Engineer: The site on this SnoaL-like protein from Geodermatophilus mixes greasy side chains with aspartates and small polar residues, spread over helices, strands and loops. How can a helical minibinder of 65 residues cover the nonpolar parts while satisfying the polar groups beside them?

The target sequence is: MTVSEQHDPVAAYGAAWLATDEQDRRALLARAWAPDGVYCDPLDLVTGREALAAHIAATQASLAGGRVEVTGEPTRHHDSALFHWRITDASGATVLTGLDVVQFDDAGRIRRLTGFFDDAPAAS

The starting binder is: DEVDRLVRRIENRGLRPPVRRLGRFLAPVRREDERAADRDDPEKRRRRRRLIRYLMRQLRRALRR

The two are predicted to dock like this:
Amino acid sequence: MTVSEQHDPVAAYGAAWLATDEQDRRALLARAWAPDGVYCDPLDLVTGREALAAHIAATQASLAGGRVEVTGEPTRHHDSALFHWRITDASGATVLTGLDVVQFDDAGRIRRLTGFFDDAPAAS
Amino acid sequence: DEVDRLVRRIENRGLRPPVRRLGRFLAPVRREDERAADRDDPEKRRRRRRLIRYLMRQLRRALRR
């Protein structure tokens, strides 16, 4: 992880999805996430750092060696940002992609994340 | 079971790589559910099963004409 990733809340959030040590993940979320921040995607809704840390750990376990990675650079204006992500399997092949829209609090931490999945890979 | 049959169907059809990759991802997620179901708390199990149902839905959509 680079120094710029540690200072950027989106980078710290992405790093939390790659962390395997519980204390490292909690430290990253303390930098990235508002204490009562809300994570919402099509499958789950959780509130707060502790619930989000548990959600990330449970998702990692379910991926059977797969990973969730933020891709590219976030687009940001005012208190909002949009970034893309992918889920890769254990071999590193992309199996799912999507995007998140986040809103920051006055301290620059994510107070709300709304995620969307891209359509499944279809014929064509 | 239904997951196993769907995965075998995808492998047997010679479908396009993105569809095959999604099927190959579903199999280990389902195996993790079988391995961990008795040990996980109910909320963790529910989350994983929501993911499985979502992946199944996406595969069925990809297989329809």

Analyst: The starting binder is rich in arginine and has no reliable predicted placement on the target. All structures and binding outcomes here are computed, with no measured affinities behind them. Each design is compared with the baseline, the best design up to that point.

Engineer: What does D to G at position 38 do?

Analyst: Predicted binding is about the same. The edit removes a negative charge from the binder's second helix, and G38 makes no lasting contact with the target. The start remains the baseline.

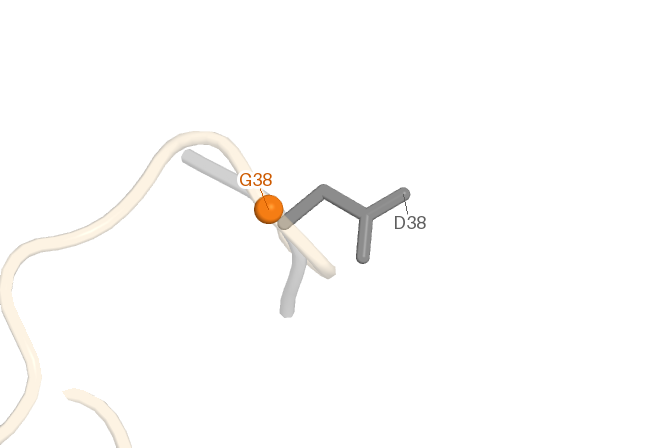
D to G at binder position 38, with no target residue near enough to draw; close-ups show old side chains in gray, new ones in orange and target residues in blue. Here and below, any dashes link polar atoms that lie close in one sampled model; some don't hold up in repeat predictions, and the text doesn't count them.

Engineer: How about P to V at position 18, K to D at 44, R to I at 47 and Y to M at 54?

Analyst: That design is a poorer predicted binder. The edits strip positive charge and an aromatic ring from the third helix and a proline from the second. Neither version docks convincingly, so contacts cannot explain the loss.

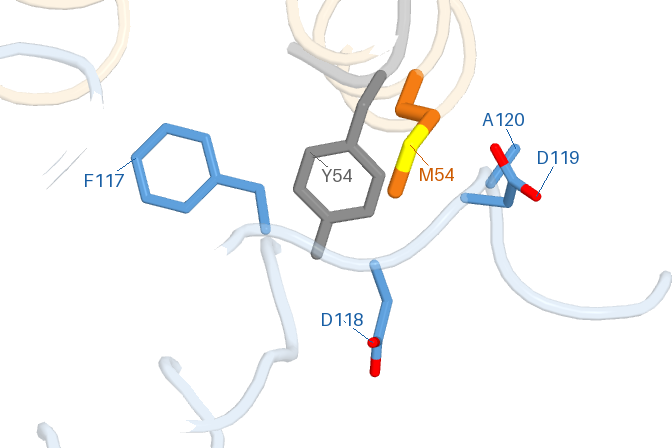
Y to M at position 54, with the old binder laid onto the new pose, beside target F117, D118, D119 and A120.

Engineer: And Q to R at position 58?

Analyst: The predicted effect is negative. A longer, charged side chain replaces a neutral amide in the third helix, but the binder still finds no settled position. The edit is left out.

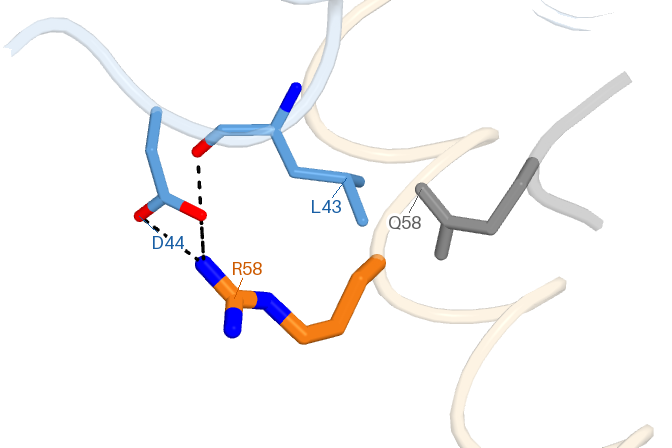
Q to R at position 58, with the old binder laid onto the new pose, near target L43 and D44.

Engineer: What about L to W at position 22 with V to S at 29?

Analyst: This is expected to be a weaker binder. The second helix takes on a bulky ring at one position and a small polar group at another. With the placement still uncertain, I cannot say which matters.

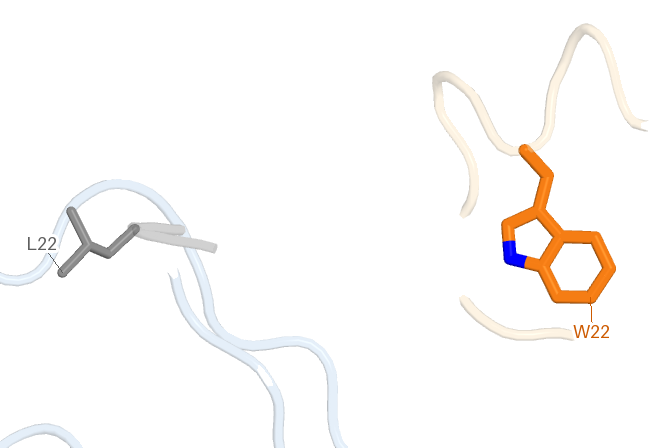
L to W at position 22, with the old binder laid onto the new pose and no target residue near enough to draw.

Engineer: Suppose the edits are F to M at position 25 and E to A at 32.

Analyst: They give a predicted loss. The second helix gives up an aromatic ring and a negative charge, and no dependable interface appears. The baseline stays.

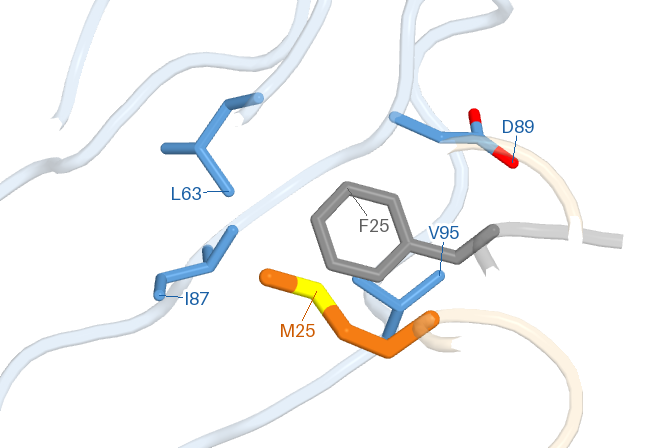
F to M at position 25, with target L63, I87, D89 and V95.

Engineer: What does E to L at position 32 do alone?

Analyst: The prediction hardly moves. Binder L32 does rest against target S62, where the baseline has no trustworthy contacts, but that is not enough to carry the edit forward.

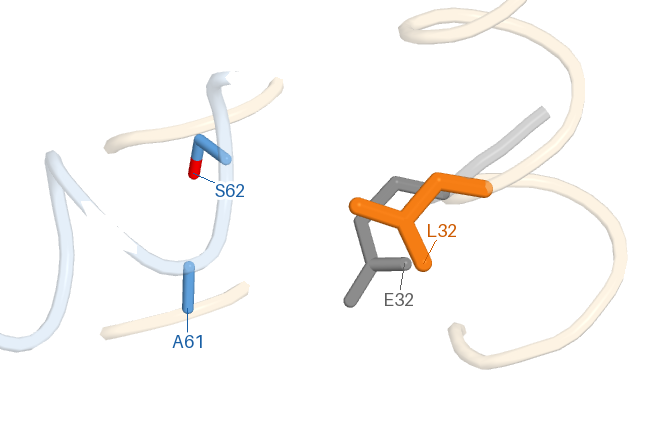
E to L at position 32, with target A61 and S62.

Engineer: Now take R to Q at position 16, F to L at 25, V to A at 29 and R to K at 47.

Analyst: The design is less likely to bind, by the model. Two nonpolar side chains in the second helix shrink, and arginines leave a loop and the third helix. The docking remains unresolved, so the cause does too.

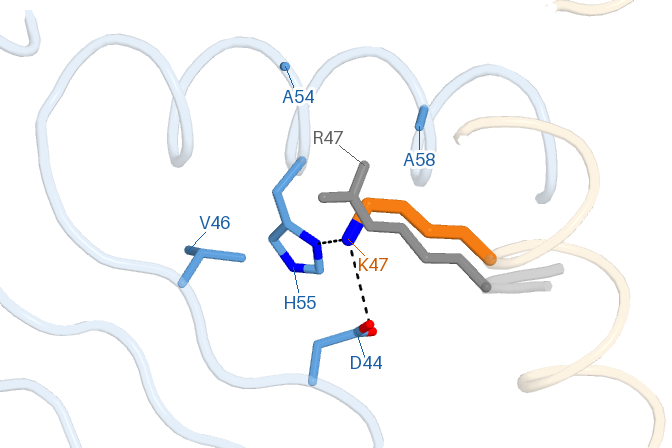
R to K at position 47, with target D44, V46, A54, H55 and A58.

Engineer: How do R to L at position 21, L to H at 22, R to M at 50 and Y to D at 54 fare?

Analyst: Together their predicted effect is negative. They rearrange charged and nonpolar groups along the second and third helices without yielding a credible complex, and none is kept.

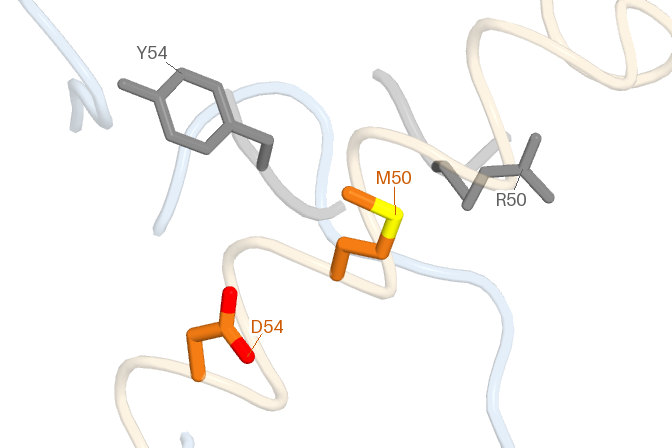
Y to D at position 54 and R to M at 50, with the old binder laid onto the new pose and no target residue near enough to draw.

Engineer: What about R to H at position 47 and L to F at 51?

Analyst: That is a predicted gain, and it becomes the baseline. The binder now has a defined placement, with both residues facing the target from the third helix. H47 hydrogen bonds to target D44 and T59 and lies against A58 and T59. F51 packs against target L43, L63 and L96. A broad ring plausibly suits that leucine cluster, while histidine suits its polar edge, though the pair shares the credit.

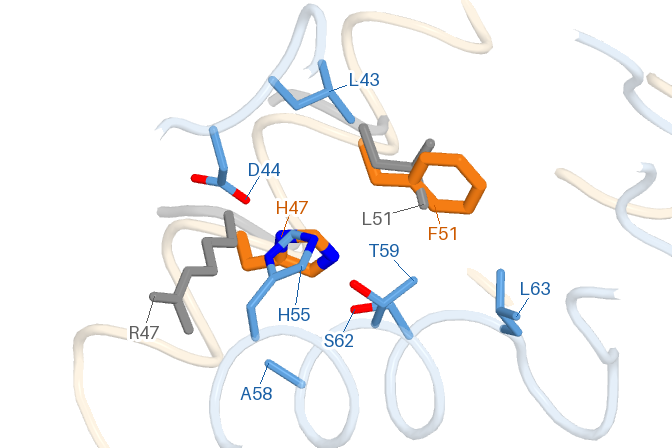
R to H at position 47 and L to F at 51, with target L43, D44, H55, A58, T59, S62 and L63.

Engineer: From there, what of R to P at position 16 and H to R at 47?

Analyst: Predicted binding is essentially level, so the baseline holds. In the binder's loop, P16 still touches target A123 but loses arginine's hydrogen bonds to the A123 and S124 backbone. R47 gives up histidine's bonds to target D44 and T59, instead bonding to H55 and packing against H55 and D44.

Elsewhere, binder L22 and P28 reach target V95 and A64, while binder V19 leaves target A123, and binder F51 and L55 leave target L96. These exchanges may cancel out. Histidine appears dispensable at 47, which hints that F51 matters more.

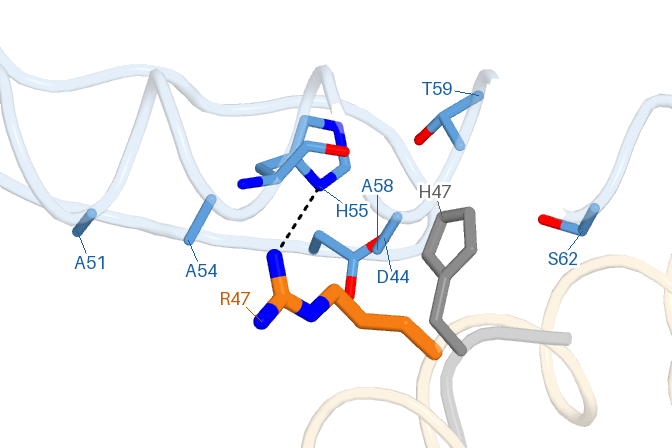
H to R at position 47, with target D44, A51, A54, H55, A58, T59 and S62.

Engineer: And L to E at position 22 with R to V at 48?

Analyst: The predicted loss is large, and the binder no longer docks reliably. In the baseline, L22 packs against target L96 and R48 against target S62. Burying a carboxylate beside leucine is probably costly, and valine may be too short to reach the serine. Either could be responsible.

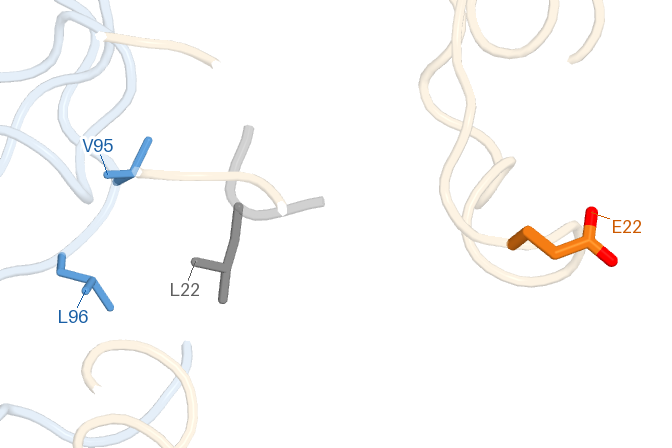
L to E at position 22, with the variant laid onto the earlier pose, beside target V95 and L96.

Engineer: What comes of K to I at position 44, R to A at 46, L to I at 55 and R to A at 64?

Analyst: This design is expected to be a stronger binder and takes over as the baseline. Binder K44 only grazes target A58, whereas I44 packs against it, a sensible match for alanine's methyl group. Binder I55 loses the leucine's contact with target L96, and binder positions 46 and 64 have no stable contact before or after. Binder L22 picks up target V95 as V19 lets go of target A123. Better packing may help, but no edit is isolated.

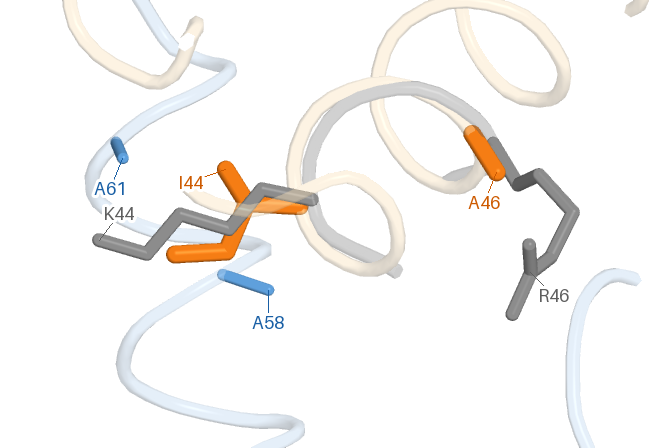
K to I at position 44 and R to A at 46, with target A58 and A61.

Engineer: What does Q to R at position 58 do on this baseline?

Analyst: It makes a better predicted binder and is kept. Binder Q58 hydrogen bonds to the backbone of target A120. R58 instead bonds to the backbone of target D118 and D119 and packs against D119. Arginine's reach and multiple donors seem to suit this acidic loop. The same edit gives a predicted loss in the starting binder, so its value probably depends on the helix already being in place.

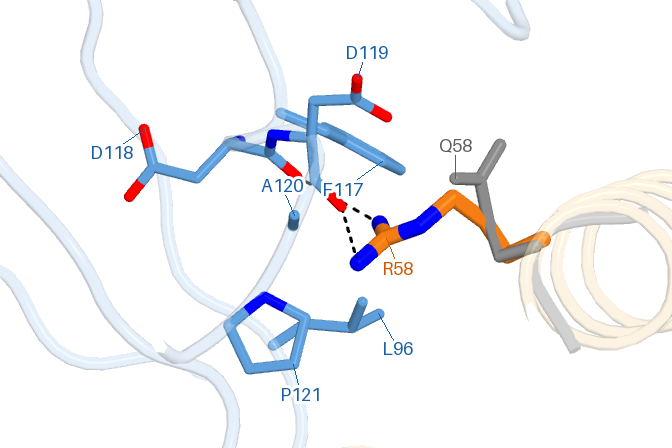
Q to R at position 58, with target L96, F117, D118, D119, A120 and P121.

Engineer: And E to L at position 32 in this setting?

Analyst: There is no real predicted change, and the baseline stays. Binder E32 just brushes target A61, while L32 packs against S62. However, binder H47 loses a hydrogen bond to target S62, and R58 loses its bond to the target D119 backbone, which may offset the new packing.

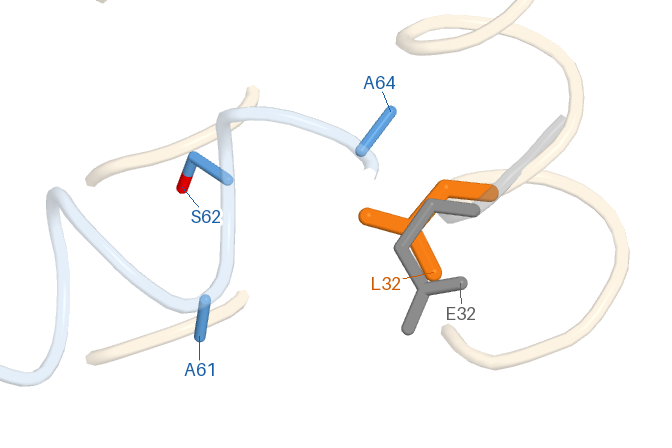
E to L at position 32, with target A61, S62 and A64.

Engineer: What if G to A at position 23 accompanies E to L at 32?

Analyst: The pair is more likely to bind, by the model, and both edits enter the baseline. Binder L32 again meets target S62 and H47 again loses its bond there, but R58 keeps its hold on the target D119 backbone. Since L32 alone is neutral, A23 makes the difference here, although neither glycine nor alanine steadily touches the target. Alanine favors helix formation, so it may stiffen the second helix.

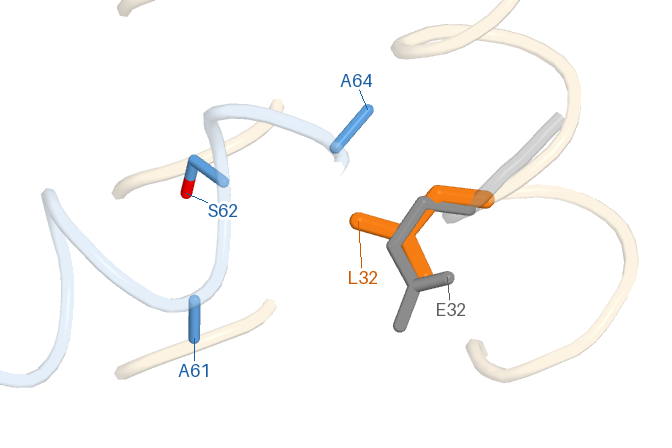
E to L at position 32, shown beside target A61, S62 and A64.

Engineer: How about R to D at position 50 and R to V at 65?

Analyst: The predicted effect is strongly negative, and the defined placement disappears. In the baseline, binder R50 forms a salt bridge with target D44 and a hydrogen bond to the L43 backbone, while binder R65 pairs with target D119. The edits remove both salt bridges and put an acid near target D44. Lost attraction and added repulsion are likely causes, though their shares are unknown.

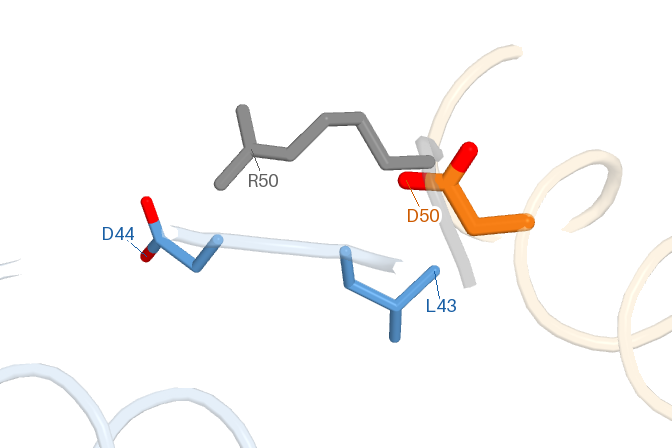
R to D at position 50, with the variant laid onto the earlier pose, beside target L43 and D44.

Engineer: What about E to M at position 11, R to P at 16, P to D at 28 and R to K at 39?

Analyst: They bring a predicted gain and are all kept. Binder positions 11 and 39 make no persistent contact either way, P16 drops arginine's faint touch on target A122, and D28 skims target A64 as proline does. The contacts do not explain the gain. Removing a proline from the second helix and adding one to the preceding loop might steady the fold.

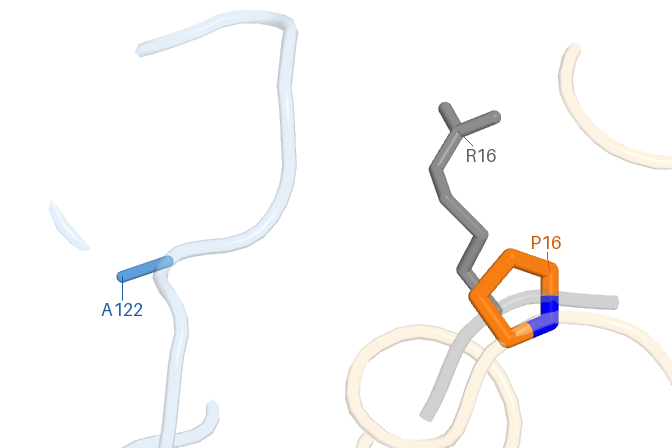
R to P at position 16, with target A122.

Engineer: Which design comes out best overall?

Analyst: That one. It is a far better predicted binder than the start, with a confidently modelled interface.

Its sequence is: DEVDRLVRRIMNRGLPPPVRRLARFLADVRRLDERAADKDDPEIRAHRRRFIRYIMRRLRRALAR

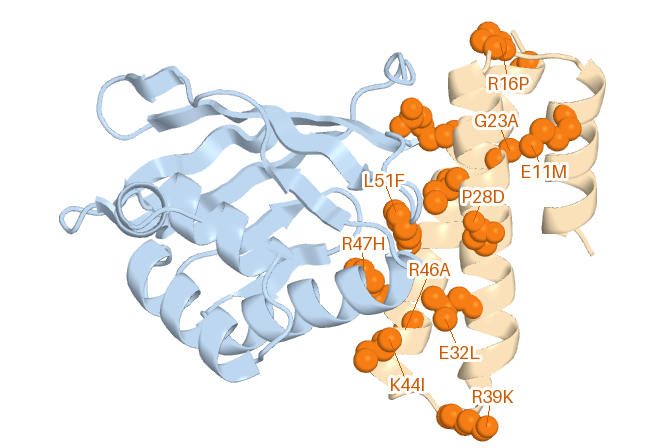
The whole final complex, with the target pale blue, the binder pale orange and side chains that differ from the start as orange spheres.

Engineer: So what does this target want from a binder?

Analyst: The predictions favor a nonpolar center supplied by the second and third helices. Aromatic F51 covers target L43, L63 and L96, and Y54 meets L43 and F117. Binder L22 lies on target V95 and L96, and F25 on L63, D89 and V95. Around them, nonpolar I44 covers target A58, L32 meets S62 and A64, and P18 rests on P121 and A122. Most of these positions are never changed alone, so their individual importance is inferred.

At the edges, the predictions favor long hydrogen bond donors: binder R50 for target D44 and the L43 backbone, and R58, the best isolated case, for the D118 and D119 backbone. Binder R21 bonds to the target T94 backbone, R48 leans on target S62, and position 47 accommodates histidine or arginine. Helix-friendly residues such as A23 appear useful even without contact. The predictions argue against an acid at binder position 22 or 50, and against stripping the arginines that face the target's aspartates.